# Design review: a minibinder against a putative restriction endonuclease domain-containing protein

The target was a bacterial putative restriction endonuclease domain-containing protein.

Target sequence: MVTETTTTPKSSIIYPESDGQPMADNTKQFRWIVTIQGGIDSLFKDDPNVFVAGDLLWYPVEGNNKLRVAPDVMVAFGRPKGDRGSYLQWKEDNIPPQVVFEVWSPGNTLSEMTKKLEFYQRYGVEEYYLYDPDKIDLVGWIRNENQLTSIETINGWVSPRLGVRFELSEEGLELYRPDGRKFSTYLQVETQRQQAEERANRLAEKLRELGIDPDAM

Starting binder sequence: MKLSFKEVEKILKYLKEATQDILDFAKENDDLTEEEDKFWKDLFFLLAYLKRLLSEYKKKNFKDYKQ

Here is the predicted structure of the unmutated complex.
Amino acid sequence: MVTETTTTPKSSIIYPESDGQPMADNTKQFRWIVTIQGGIDSLFKDDPNVFVAGDLLWYPVEGNNKLRVAPDVMVAFGRPKGDRGSYLQWKEDNIPPQVVFEVWSPGNTLSEMTKKLEFYQRYGVEEYYLYDPDKIDLVGWIRNENQLTSIETINGWVSPRLGVRFELSEEGLELYRPDGRKFSTYLQVETQRQQAEERANRLAEKLRELGIDPDAM
Amino acid sequence: MKLSFKEVEKILKYLKEATQDILDFAKENDDLTEEEDKFWKDLFFLLAYLKRLLSEYKKKNFKDYKQ
């Protein structure tokens, strides 16, 4: 009798949560990753079944811990929010991330980009966006059947999954929510919050001058 | 200068094919030197930029046309 798999230690394959690579190569790339990830996560904050992650290892196939990628930002519709050490697709109802963003840095090679494109095409990504913040240029691919095909007109494109509209100008990339509001950096959000608070306080003072209790409204 | 819609479509097709050819080349030649990789990377993004400019020209000048 073969108790061949007596220990079955090979079936207990380890899936590392880090590939030893940095999250970002420079501060500009990092800010863009945070802006994109944070903006998408904010957009879907009230939908418990939209998982958003930055620099998380994705393993599409059980049993192969060498077949993996860490998208700068990934979005998986149909998967619950919550922390993961990695995205083990067979533990995620076999649902792949459908939308992926990559933020290009000078250290990235064309070969790396093409290998990622093939990976995303093979494993079910529906939308792949590659942003170069130094050249201020965006390229995108959209799935048509089994192939990721180039998006011809990226300026003004609306992501089918996200509802986000991309605008690209000499000033940079702007991402717009379906309600028309732009994605903001953390500092921009804090500035906007402070300005709104100041306006509300000024209004409250004016109402008190008129004998109206703003806290009763 | 005024390009026809058909001429714009033809040029866009060539730009799409050229960018794809560069990707195919990079896939088959993953031993490029840093200088070689930089050249092909810069060329890829230049062609992508030109494709975007021509796409915007098409949108501005032929917005009533259907593909």

All structures and binding outcomes here were computed, and would need experiments to confirm them.

## 1. K41D

The binder's K41, in helix 2, lay against target W104 and hydrogen-bonded to the target backbone at P106 and N108. K41D shortened the side chain and reversed its charge.

Predicted affinity fell, and the starting design remained the running best. The variant could not be placed reliably on the target. A plausible cause was that aspartate offered neither lysine's hydrogen-bond donor nor much nonpolar surface for the tryptophan.

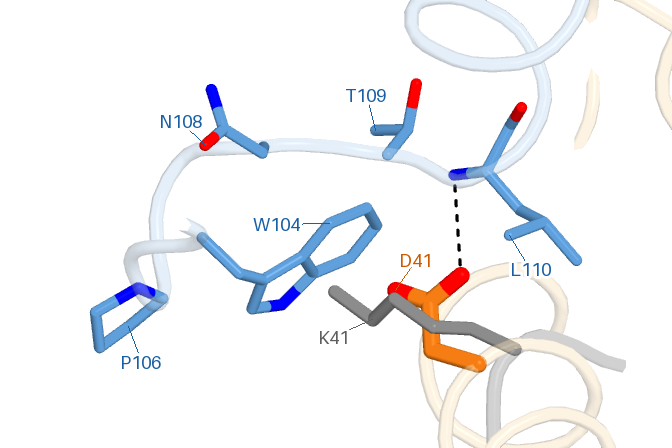
K41D is shown with the old side chain in gray, the new one in orange, and target W104, P106, N108, T109 and L110 in blue. Here and below, any dashes link polar atoms that lie close in one sampled model; some don't hold up in repeat predictions, and the text doesn't count them.

## 2. I22V

I22V trimmed a helix 1 residue that only grazed target L110.

The variant ranked better and became the running best. The valine also just grazed that leucine. Elsewhere, binder F44 gained contact with target V139, while binder L23 left target T114 and binder K51 lost its hydrogen bond to target S150. The smaller side chain may have let the helices settle differently, although the contacts gave no clear explanation.

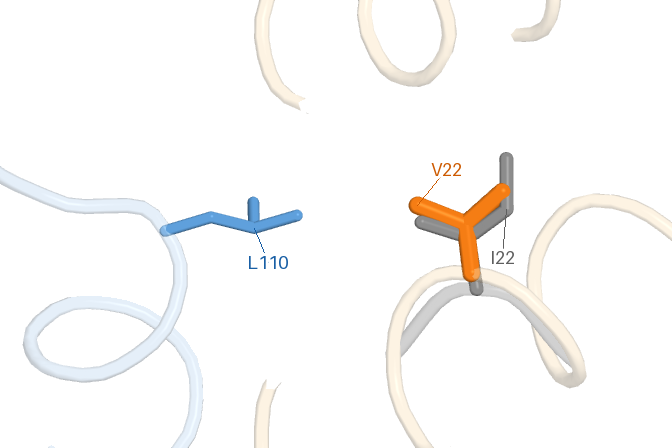
I22V is shown beside target L110.

## 3. A26L

A26L enlarged a helix 1 alanine that rested on target L110.

Predicted affinity was far lower, and the substitution was dropped. No dependable model of the complex emerged. The helix probably passed too close to the target here to accommodate leucine, however well its chemistry matched.

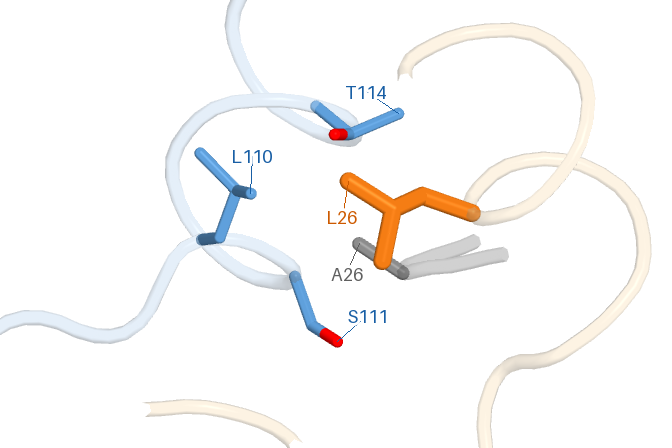
A26L is shown with target L110, S111 and T114.

## 4. V22Y

V22Y put a large aromatic ring where the binder's valine had lightly touched target L110.

This variant ranked far worse, so valine stayed. Its placement on the target was too uncertain to reveal contacts. With valine ahead of isoleucine and tyrosine far behind, the position appeared to have little spare room.

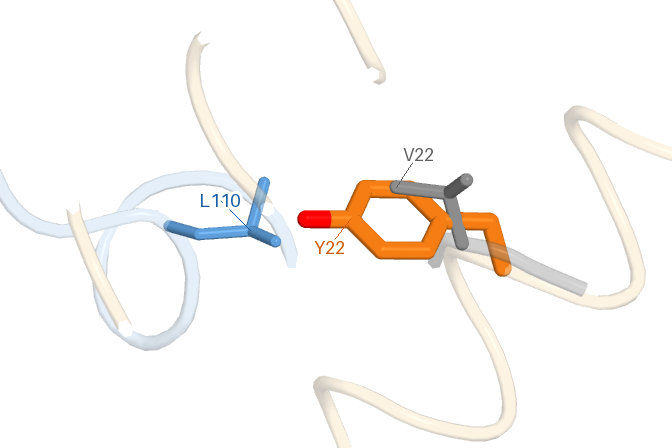
V22Y is shown next to target L110.

## 5. F45N

The binder's F45, in helix 2, lay against target W104, D132 and K135. F45N exchanged its ring for a small polar amide.

The substitution was predicted to be harmless but brought no advantage, and it was not kept. Asparagine retained only the contact with target K135. Binder D37 gained packing against target L110 and hydrogen bonds to target S111, while binder K27, K41 and D42 each lost an interaction. These shifts may have balanced out, or phenylalanine may have been making limited use of the site.

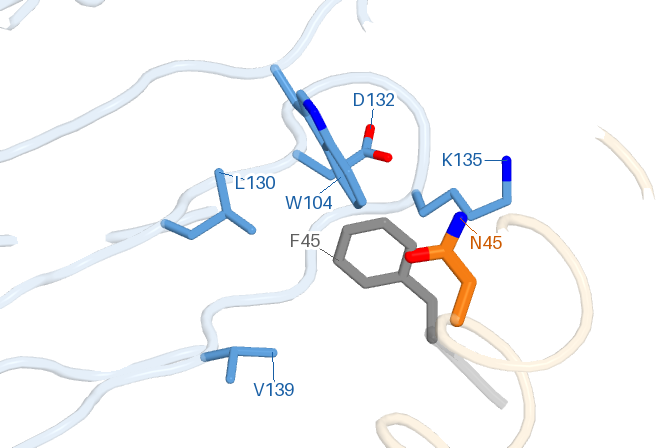
F45N is shown among target W104, L130, D132, K135 and V139.

## 6. K16Q

K16Q neutralized a helix 1 lysine that formed a salt bridge with target E152.

Predicted affinity rose, making this the running best. Glutamine had no lasting contact with the target, so the contacts did not explain the gain. An exposed salt bridge can be worth little in water, and glutamine may simply have suited the binder's lysine-rich helix better.

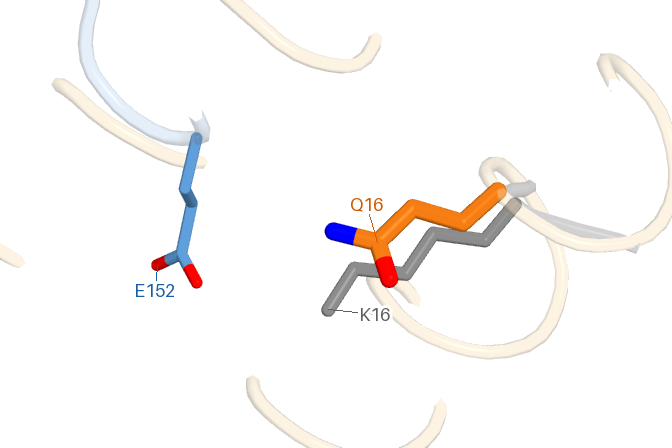
K16Q is shown near target E152.

## 7. K41F

In the running best, binder K41 touched target W104, T109 and L110 and kept its hydrogen bonds to the target backbone. K41F replaced it with a rigid aromatic side chain.

The modelled interface deteriorated sharply, and lysine was retained. The ring met target W104 and L110, but the hydrogen bonds were gone. Target L110 also lost contact with binder F44 and gained it with binder D37. The ring may have been too bulky beside this target loop to repay the lost bonds.

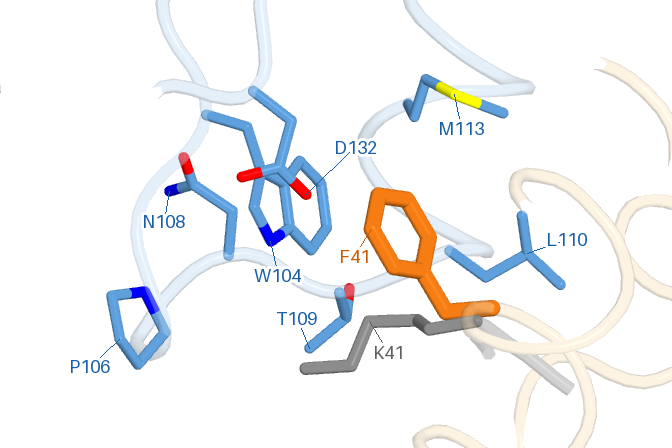
K41F is shown with target W104, P106, N108, T109, L110, M113 and D132.

## 8. L12A

L12A cut back a helix 1 leucine that leaned on target E152.

The substitution was predicted to be harmful and was discarded. Alanine scarcely reached the glutamate, and binder S55 moved its hydrogen bond from the backbone of target E152 to target T153. Leucine's bulk probably helped seat this end of the binder, since even a charged residue offers carbon atoms for packing.

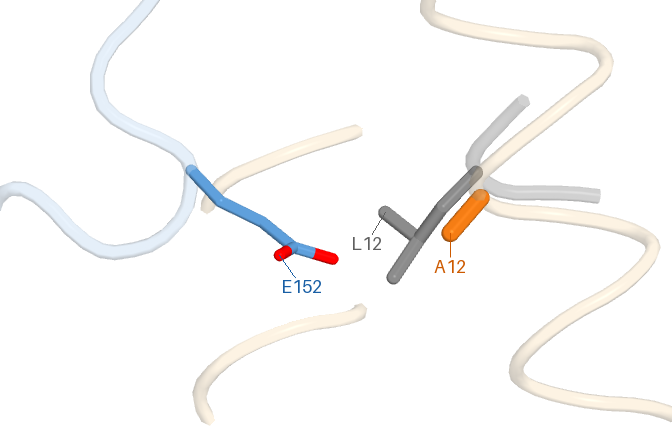
L12A is shown beside target E152.

## 9. F45W

F45W enlarged the helix 2 ring that contacted target W104, D132 and K135.

Predicted affinity was far higher, and the variant became the running best. Tryptophan kept those partners and also reached target L130, D137 and V139. Its broader ring probably filled a site that phenylalanine covered only partly, which would also explain why asparagine had cost nothing overall.

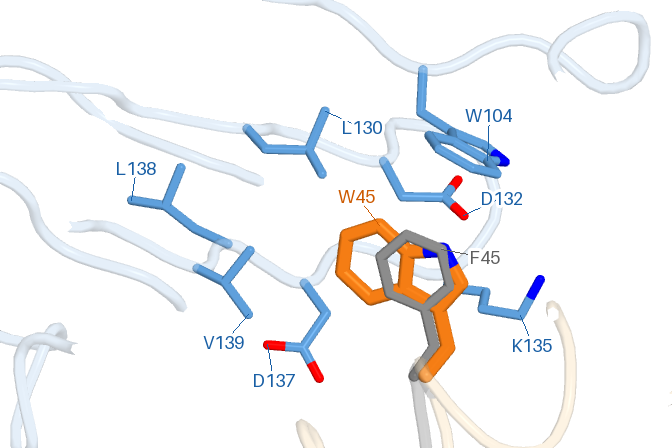
F45W is shown among target W104, L130, D132, K135, D137, L138 and V139.

## 10. L23I

The binder's L23, in helix 1, rested against target M113. L23I moved the side chain's branch point without changing its size.

The variant ranked about the same, so leucine stayed. Isoleucine contacted target T114 and L117 instead, and binder K27 lost its packing against T114. One patch of the target helix had apparently been traded for another of similar value.

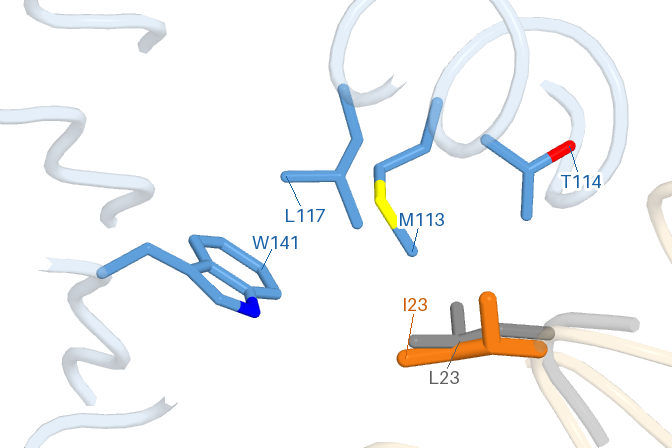
L23I is shown with target M113, T114, L117 and W141.

## 11. L23A/N29T/W40M

L23A/N29T/W40M altered both helices and the loop between them. Binder L23 had contacted target M113, while binder N29 and W40 had only brushed target S111 and L110, respectively.

Predicted affinity fell steeply, and none of the substitutions was kept. Alanine touched target T114, threonine found no stable partner, and methionine barely reached target L110. Binder D30 lost its salt bridge with target K115, although binder K51 regained its hydrogen bond to target S150. Reduced nonpolar bulk may have loosened the interface or the binder's fold, but no single substitution could be blamed.

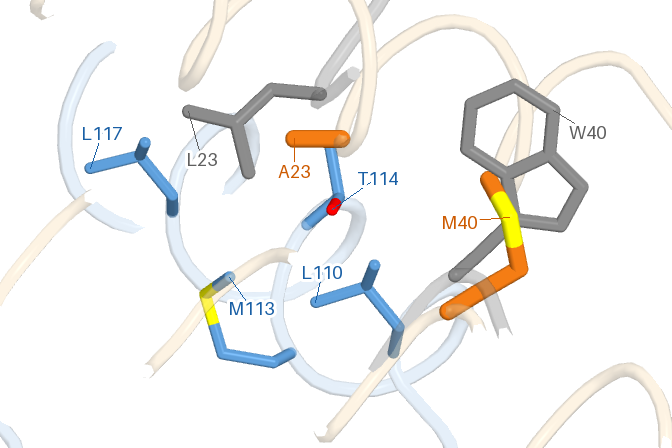
L23A and W40M are shown with target L110, M113, T114 and L117.

## 12. A26G/K27L/K41V

A26G/K27L/K41V changed both helices. Binder A26 had touched target L110 and formed a backbone hydrogen bond to target S111. Binder K27 had lain on target T114 and paired with target E118. Binder K41 had contacted target W104, T109 and L110 and hydrogen-bonded to the neighboring backbone.

The modelled interface improved, and all three substitutions entered the running best. Glycine only skimmed the target, leucine lay against target T114 and K115, and valine met target W104 and L110. Binder V22 and W40 closed onto target L110 as binder F44 left it, and binder L23 shifted from target M113 to L117. Smaller or less polar side chains may have allowed a snugger fit that outweighed the lost polar bonds, but their individual effects were not separated.

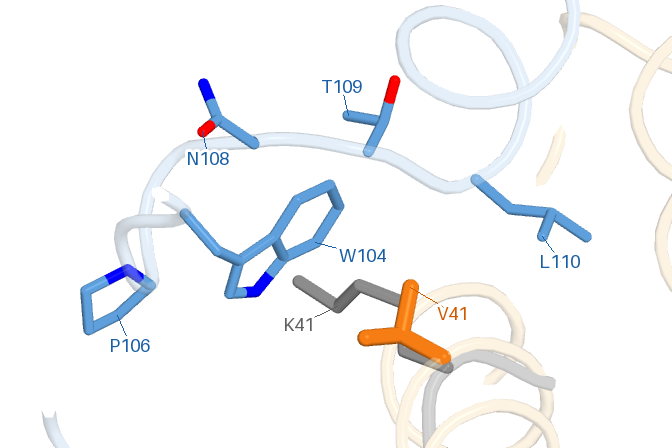
K41V is shown with target W104, P106, N108, T109 and L110.

## 13. K58Y

K58Y replaced a lysine late in helix 2 that formed a salt bridge with target E152.

The variant ranked worse and was set aside. Tyrosine made no persistent target contact. Binder S55 lost its packing against target E152, and the like-charged binder E9 no longer lay near that glutamate, while binder L27 gained contact with target E118. Unlike the bridge from binder position 16, this one seemed to hold the binder against the target loop.

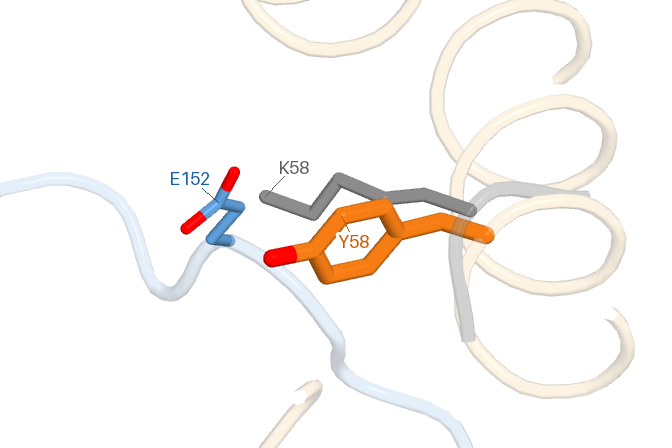
K58Y is shown near target E152.

## 14. Y65L

Y65L changed a residue in the binder's C-terminal tail that had no steady contact with the target.

Predicted affinity was essentially unchanged, and tyrosine stayed. Leucine found no partner either, suggesting that the position lay outside the interface.

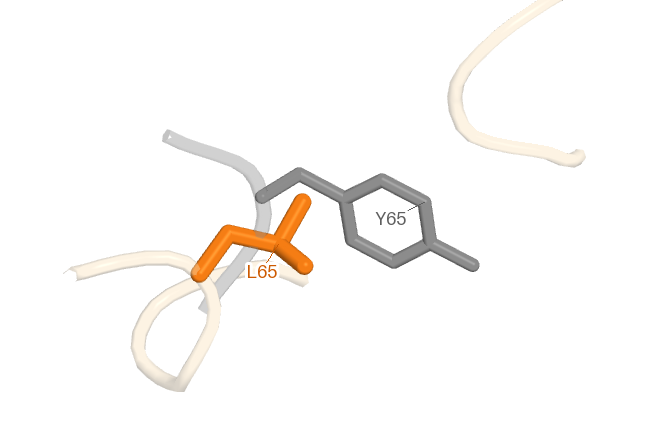
Y65L is shown with no target residue close enough to be drawn.

## 15. L23I

L23I was repeated on the updated running best, where binder L23 contacted target L117 and made a backbone hydrogen bond to target T114.

Again it was predicted to be harmless, and it was not adopted. Isoleucine lay against both target residues without the hydrogen bond, while binder L27 reached target E118 and binder F44 reached target L130. Either branched side chain appeared adequate here.

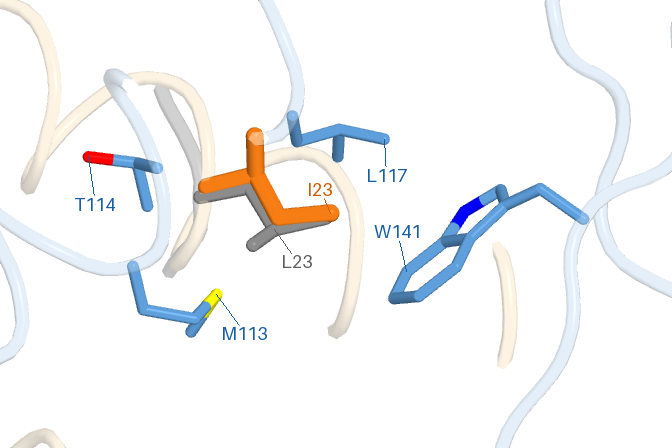
L23I is shown alongside target M113, T114, L117 and W141.

## The final design and what the target favored

The best design came from variant 12 and carried K16Q/I22V/A26G/K27L/K41V/F45W. It ranked far better than the start, with a confidently predicted interface.

Final binder sequence: MKLSFKEVEKILKYLQEATQDVLDFGLENDDLTEEEDKFWVDLFWLLAYLKRLLSEYKKKNFKDYKQ

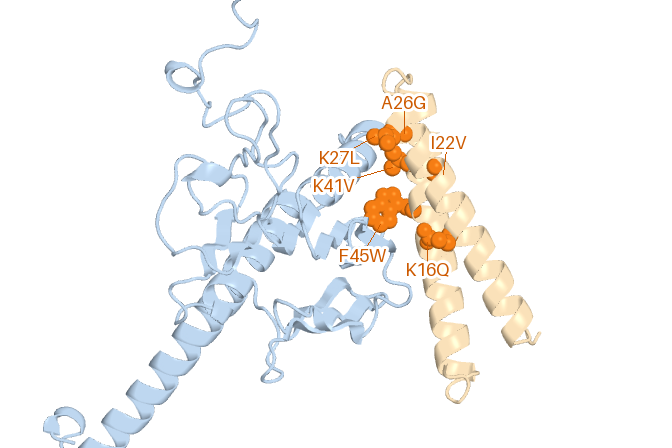
The final complex is shown with the target in pale blue, the binder in pale orange, and side chains that differ from the start as orange spheres.

The predictions most clearly favored tryptophan at binder position 45, spanning target W104, L130 and V139, beside binder F44 on target M113, V139 and W141. Around target L110 they favored compact binder residues: V22, together with G26 and V41, the latter pair tested only alongside L27. Binder position 23 accepted leucine or isoleucine against the target helix.

Near target E152, the predictions favored keeping binder L12 and K58, with glutamine at position 16. Salt bridges from binder D30, D42 and R52 to target K115, K135 and D137, respectively, were present in the final model but never tested directly. The binder changes to avoid, by these predictions, were bulky side chains at 22 and 26, aspartate or phenylalanine at 41, and stripping the packing from 12 or the charge from 58.